# Reshaping an antibody against acyl-coenzyme A thioesterase 13

The starting design is an antibody Fv, with chains VH and VL, facing acyl-coenzyme A thioesterase 13 from Bruchini. Every structure and outcome here is a computed prediction, and none is a laboratory measurement.

Target: MTLTVNHLMNTLKNSHKFDRVMKDIVLKVLKEGKCVAEMKVGEEHTNPIGGLHGGCSATLVDNISSYALLSHGKGAVASVSVDMHMTYIKGAKVGDTLKIEGRTMKVEKMLAFLEDEITNIETGHLLFKGSRTFFLSKL

Starting design: VH: QVQLVQSGAEVAKPGTSVKLSCKASGYTSTLNIFQWVKQRPGQGLEWIGTINPFYGLTGYAQKFQGKATLTADKSSKTVYMHLSSLASEDSAVYYCARYILKGGRISAYWGQGTSVTVSS VL: DIVMTQSHLSMSTSLGDPVSITCKASQDVDDLLAWYQQKPGQSPRRLIYSANKRAIGVPDRFTGSGAGTDFTFTISSVQAEDLAVYYCQQTIPWRMTFGGGTKLEIK

Here is the predicted structure of the unmutated complex.
Amino acid sequence: MTLTVNHLMNTLKNSHKFDRVMKDIVLKVLKEGKCVAEMKVGEEHTNPIGGLHGGCSATLVDNISSYALLSHGKGAVASVSVDMHMTYIKGAKVGDTLKIEGRTMKVEKMLAFLEDEITNIETGHLLFKGSRTFFLSKL
Amino acid sequence: QVQLVQSGAEVAKPGTSVKLSCKASGYTSTLNIFQWVKQRPGQGLEWIGTINPFYGLTGYAQKFQGKATLTADKSSKTVYMHLSSLASEDSAVYYCARYILKGGRISAYWGQGTSVTVSS
Amino acid sequence: DIVMTQSHLSMSTSLGDPVSITCKASQDVDDLLAWYQQKPGQSPRRLIYSANKRAIGVPDRFTGSGAGTDFTFTISSVQAEDLAVYYCQQTIPWRMTFGGGTKLEIK
Repeated sequence: MTLTVNHLMNTLKNSHKFDRVMKDIVLKVLKEGKCVAEMKVGEEHTNPIGGLHGGCSATLVDNISSYALLSHGKGAVASVSVDMHMTYIKGAKVGDTLKIEGRTMKVEKMLAFLEDEITNIETGHLLFKGSRTFFLSKL
Repeated sequence: QVQLVQSGAEVAKPGTSVKLSCKASGYTSTLNIFQWVKQRPGQGLEWIGTINPFYGLTGYAQKFQGKATLTADKSSKTVYMHLSSLASEDSAVYYCARYILKGGRISAYWGQGTSVTVSS
Repeated sequence: DIVMTQSHLSMSTSLGDPVSITCKASQDVDDLLAWYQQKPGQSPRRLIYSANKRAIGVPDRFTGSGAGTDFTFTISSVQAEDLAVYYCQQTIPWRMTFGGGTKLEIK
């Protein structure tokens, strides 16, 4: 499998769709069911009170776990989200650098289970957790 | 109706290259991947590679790394296979096949094949 | 690459008889295995996918079984139109491989 981080990042940088909220993401790992990315929180990522928008963190989990699954050797070529669960532990603010890690925990015949964490890179604090179940389309 | 139409037959000299195309008609699916398959006269099927044109993901058989390159157009409905440094063993029929998800089932559609003849 | 082995290059059978064709993978491929029929002068046709699921329009006489490394394709009652070469393919999406094919001849 040949998935390059440059191709994916270029697609995100040029998007006019909802995923443009992730245009500043930097992908660090995309391999063997794992995806690690970093993103600096900017004004455009915040809610009206000035903290990182809960929808933005959910979007990061949604996309990073999808990329993680695509990188899995026996992962699906297409998948449909069954559920996504977010736990909001600690907020983030403008200037914070987020580390987003998605991992494929198990691939079954029809289902895959993924977990995500978002941490503050400088403090090491856990900010958000996610979990996902995908229904798989396998050849 | 979903159809695949492959480009016409090629006659080429050794050492040159060719680019084959495979155009899908009409159907949008959450699964949209293409595979390319080689068959020499009187021989079996060989998998060359697979492409998901939406993500630019490709995988190749070891034998075809460096020989074949799969690409797609912006619409993701036409895929291409570039064959480089042609030699006599590259003379074959080349098939493309498309897999889509329709009604919870995976459907496979095969092109008619493109004959490539390498002659000096 | 995962090697797919079909041990018989050809098999001969009579109309109405059952026939089974085997395919062995060099590594565990779970149920990611397809069976194809290719009649002379035609493009391949997928008959079975996910080891045991019939594609749309494929008659009930065609079945597949197995998982892991050992797979079997069966025609329960061979018909004249079943004269073809049959291929297995492991379908791990980015590193697929075909078996060498088994030609079915009808007496």

Numbering runs sequentially along each chain. Binder residues carry VH or VL; all others belong to the target.

CDR-H1 rests on V77 and A78, while CDR-H2 meets L70 and the target's N-terminus. CDR-H3 and VL gather around the C-terminal K138 and L139, and VL D30 forms a salt bridge with K74. Each step makes swaps in the working design, the best so far.

## Step 1

Q: What does VL D31->P/S50->N/T91->L do to the interaction?

A: It is predicted to loosen it. Originally, VL D31 grazes K109, VL S50 grazes K138 and L139, and VL T91 hydrogen-bonds to the L139 backbone. The variant cannot be placed reliably, so no single swap takes the blame.

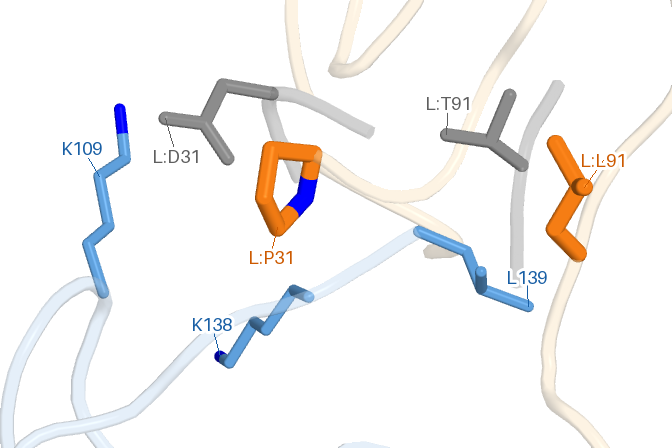
VL T91->L/D31->P near K109, K138 and L139, with old side chains gray, new ones orange and target residues blue. Only one of the repeated predictions is pictured each time, with dashes for its possible hydrogen bonds; the text follows the consensus of the predictions, so the two can differ.

## Step 2

Q: Can we order VH I100->V with VL L32->N/R95->P without worrying about binding?

A: No, predicted binding drops sharply, and no dependable pose emerges. Only VL L32 had a steady contact, against K138. Small, polar asparagine may cover that lysine's hydrocarbon stem poorly, though the other swaps could matter too.

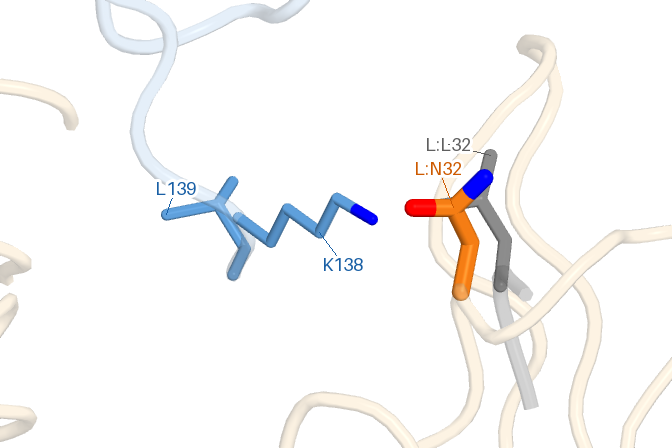
VL L32->N beside K138 and L139.

## Step 3

Q: Is VH L31->R worse at binding than the working design?

A: No, it is predicted to be better, and we keep it. This CDR-H1 position trades V77 and A78 for V80, and the pose shifts. VH Y55 now hydrogen-bonds to S66, and the VH G56 backbone to that of L8. Arginine's reach may allow the better seating.

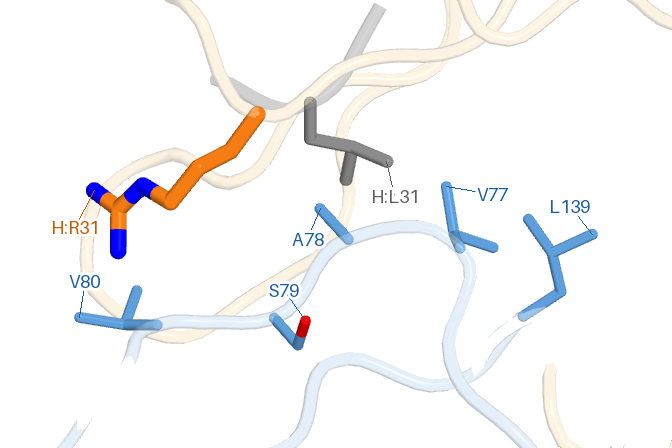
VH L31->R along V77, A78, S79 and V80.

## Step 4

Q: Does VL P93->I hurt or help?

A: It hurts predicted binding badly. The CDR-L3 proline only brushes G73 and G75, yet with isoleucine the complex has no reliable pose. Those faint contacts do not explain the loss.

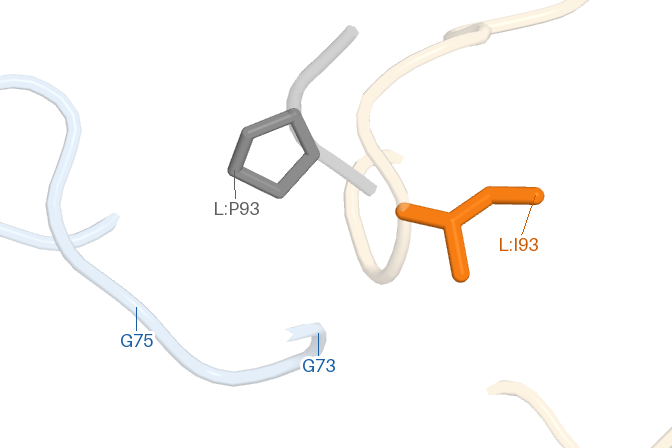
VL P93->I laid onto the earlier pose, near G73 and G75.

## Step 5

Q: Is VH Y55->F/G56->N/G59->F a gain, a loss or neutral?

A: A large predicted loss, with placement uncertain. In CDR-H2, VH Y55 lay against S66, Y67 and L70, VH G56 bonded to L8, and VH G59 skimmed T2. Phenylalanine lacks the hydroxyl for bonding to S66, and replacing glycines may strain the loop, but these effects are inseparable here.

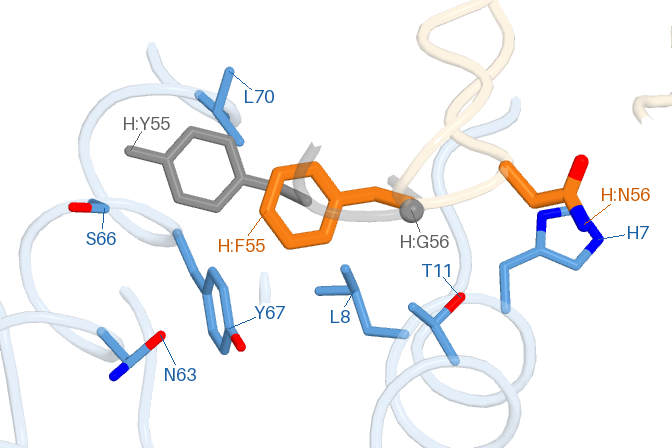
VH Y55->F/G56->N among L8, S66, Y67 and L70.

## Step 6

Q: What does VH T58->A with VL L32->Y/P93->I do to the interaction?

A: It is predicted to tighten it, and all three swaps stay. VL Y32 keeps leucine's contact with K74, bonds to its backbone and reaches K138. VL I93 nestles against G73, A76 and L139 and forms a backbone hydrogen bond with G73, using an amide hydrogen that proline lacks. VH A58 retains the backbone pairing with T4 but loses threonine's side-chain bond.

Elsewhere, VL D31 gains a salt bridge to K138, while the bonds to S66 and L8 disappear. Since VL P93->I fared badly alone, its value appears to depend on its companions.

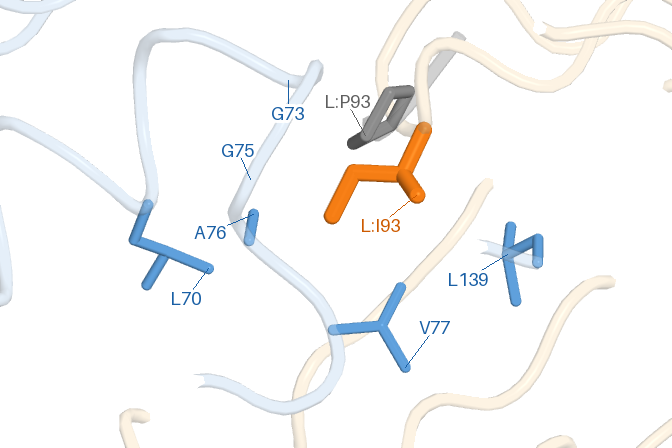
VL P93->I among G73, A76, V77 and L139.

## Step 7

Q: Can we order VL T91->V without fear of losing binding?

A: Yes, predicted binding improves, and valine is carried forward. Threonine by now touches L139 without hydrogen-bonding to it. Valine keeps that contact with a similar shape and no hydroxyl, which probably suits a greasy neighbor. The gain comes despite VH L57 leaving V5 and VL W94 no longer resting on L70.

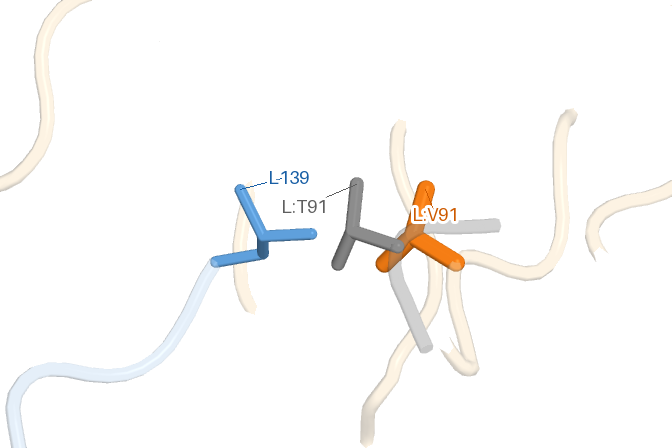
VL T91->V against L139.

## Step 8

Q: Is VH R31->V a weaker binder than the working design?

A: Yes, by prediction. Arginine now rests on A78. Valine touches both V77 and A78, but VH I33 loses V77 and VH L101 loses A78. Like the original leucine, this shorter side chain may seat the neighboring loops less well.

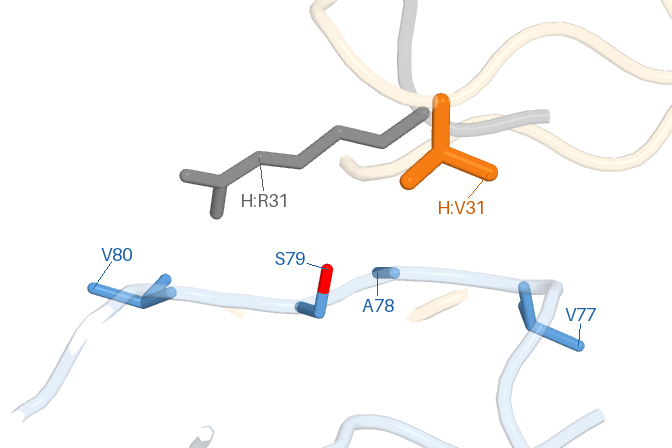
VH R31->V beside V77 and A78.

## Step 9

Q: Does VH R31->V/N52->D with VL N52->D help or hurt?

A: It hurts greatly in the prediction. VH V31 keeps A78, VH D52 only grazes L70, and VL position 52 still has no steady partner. VH A58 loses its bond to T4, and VH L101 leaves A78. The drop exceeds that for valine alone, suggesting a further cost from one or both aspartates.

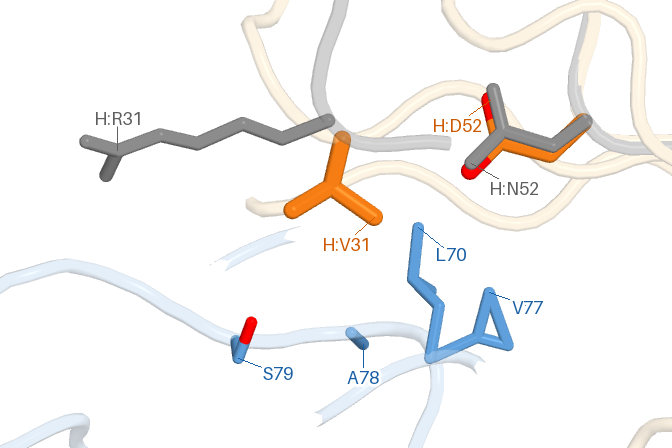
VH R31->V/N52->D near L70, V77 and A78, with the old binder laid onto the new pose.

## Step 10

Q: Do we label VL Y49->M a gain, a loss or neutral?

A: Neutral, as computed, so tyrosine stays. Either side chain at this framework position leans on L139, suggesting that nonpolar contact matters more than the ring.

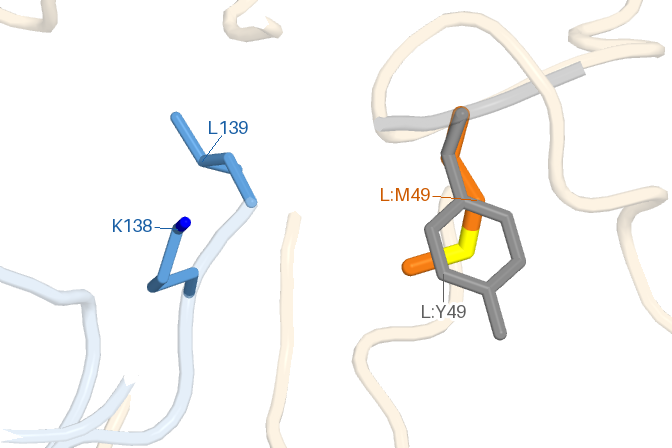
VL Y49->M near K138 and L139.

## Step 11

Q: How does VH G59->L affect the interaction?

A: It loosens it greatly in the model. Glycine skims T2 and L3, whereas leucine presses against M1 and L3, and VL W94 loses S71. The added bulk may disturb how the target's N-terminus fits against the binder.

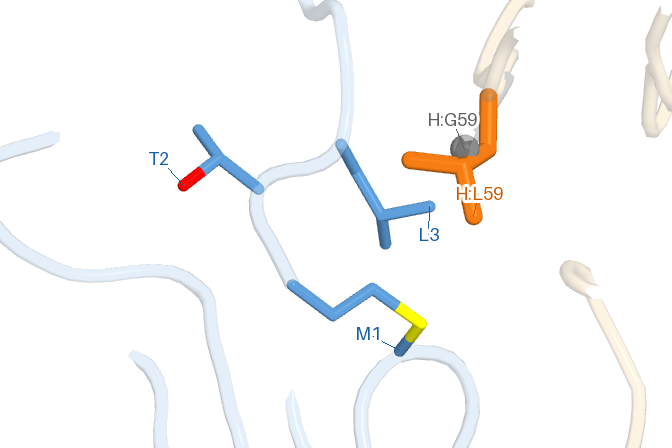
VH G59->L beside M1, T2 and L3.

## Step 12

Q: Can we order VL D31->G and count on keeping binding?

A: No, binding is expected to drop. Glycine gives up the salt bridge to K138, and VH R31 leaves A78. VL D30 picks up a bond to the K138 backbone, which apparently cannot replace the charge pair.

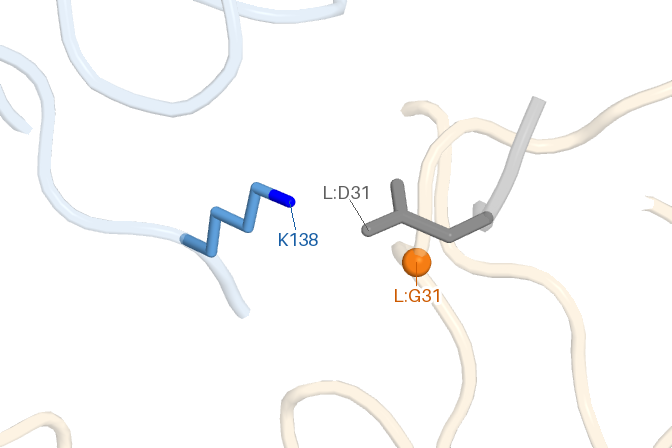
VL D31->G beside K138.

## Step 13

Q: Is VH N32->M/G59->H with VL Y32->A worse than the working design?

A: Yes, far worse by prediction, with no trustworthy pose. VH N32 only brushed V77, and VH G59 the N-terminus, but VL Y32 engaged K74 and K138. Removing that ring and filling the glycine's space are both plausible causes.

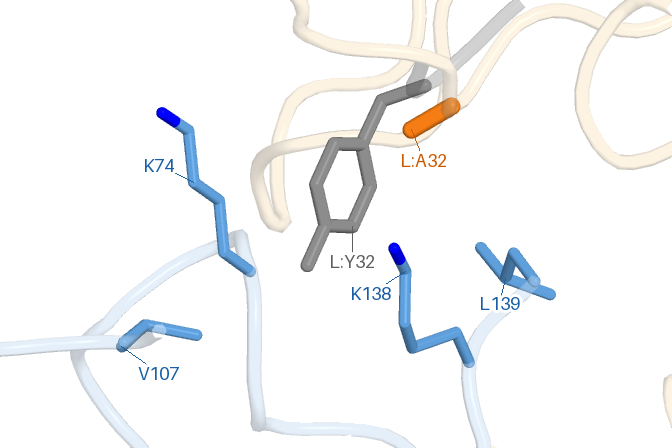
VL Y32->A laid onto the earlier pose, near K74 and K138.

## Step 14

Q: Does VL I93->F hurt or help?

A: It hurts predicted binding severely. Phenylalanine keeps the G73 backbone bond and the contacts with A76 and V77, but loses L139. A flat ring probably fits this niche less well than branched isoleucine.

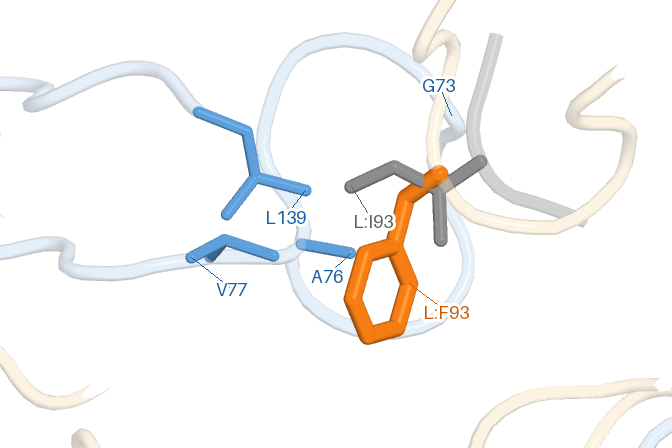
VL I93->F among G73, A76, V77 and L139.

## Step 15

Q: Gain, loss or neutral for VH N52->M?

A: A predicted loss. Methionine settles against L70 and A76, which asparagine only grazes. Meanwhile VH R31 exchanges its A78 contact for a bond to the S79 backbone. Filling this space may displace a more useful neighbor.

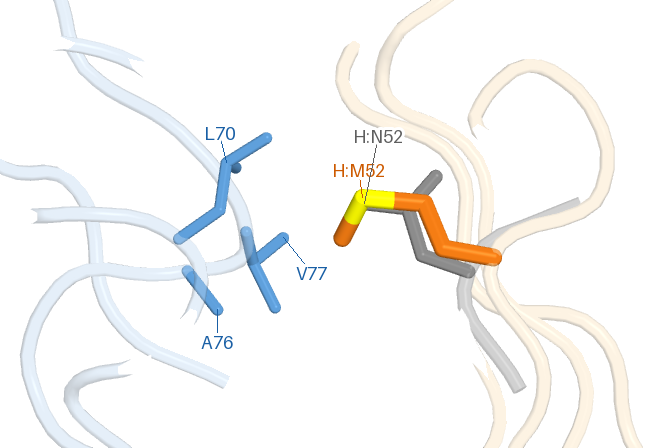
VH N52->M near L70, A76 and V77.

## Step 16

Q: What does VH Y55->P with VL I92->Y/W94->S do to the interaction?

A: It is predicted to loosen it greatly. VL W94 spans M1, L3, S71 and A76 and bonds to the L70 backbone; serine touches only M1 and G73. VL position 92 moves from G73 to K74, while VH P55 keeps L70 and adds Y67. The K74 salt bridge and the CDR-H1 contacts with V77 and A78 vanish. Losing tryptophan's broad surface is a plausible cause, but it is not tested alone.

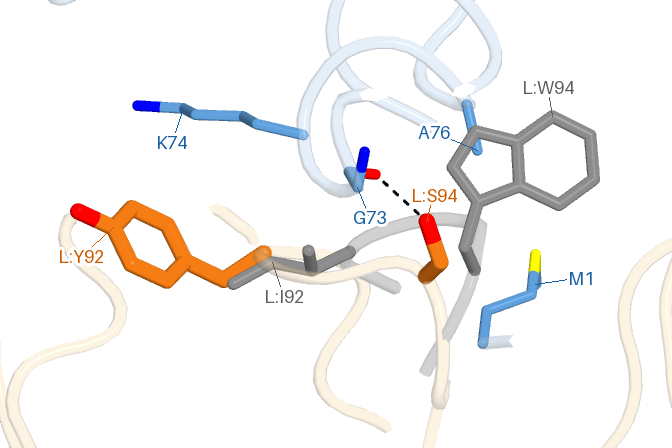
VL W94->S/I92->Y near M1, G73, K74 and A76, with the old binder laid onto the new pose.

## The final design

The best design comes from step 7 and carries VH L31->R/T58->A and VL L32->Y/T91->V/P93->I. It is predicted to bind far better than the start, with moderate confidence in the modelled interface.

Final design: VH: QVQLVQSGAEVAKPGTSVKLSCKASGYTSTRNIFQWVKQRPGQGLEWIGTINPFYGLAGYAQKFQGKATLTADKSSKTVYMHLSSLASEDSAVYYCARYILKGGRISAYWGQGTSVTVSS VL: DIVMTQSHLSMSTSLGDPVSITCKASQDVDDYLAWYQQKPGQSPRRLIYSANKRAIGVPDRFTGSGAGTDFTFTISSVQAEDLAVYYCQQVIIWRMTFGGGTKLEIK

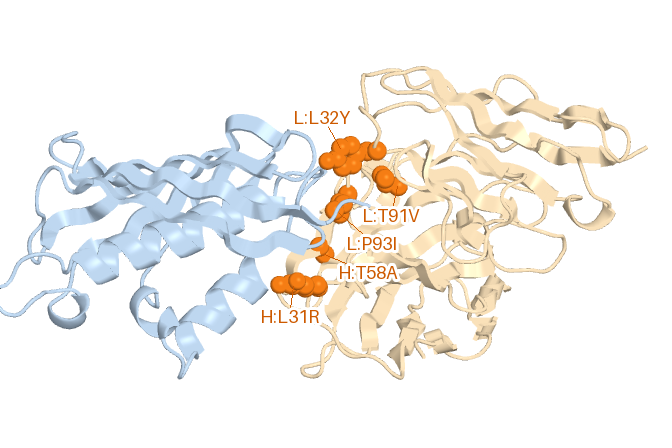
The final complex, target pale blue and binder pale orange, with side chains changed from the start as orange spheres.

## What this target wants

The predictions favor a nonpolar cradle for L139, built from VL V91, VL I93, VH I33, VH Y99 and either tyrosine or methionine at VL 49. VL I93 also bonds to the G73 backbone, though it is favored only in combination with VL Y32 and VH A58.

Around K74 and K138, the favored arrangement pairs the acidic VL D30 and D31 with the lysines' charges, while the VL Y32 ring touches both. Near A78, long arginine at VH 31 is preferred to leucine or valine. VL W94 links the N-terminus to S71 and A76, VH Y55 and L57 cover L70, and the VH A58 backbone pairs with T4.

The predictions argue against bulk at VH 59, methionine at VH 52, phenylalanine at VL 93 and removing the charge at VL 31. Added contact at one position often comes with losses nearby, so judge each swap across the whole interface.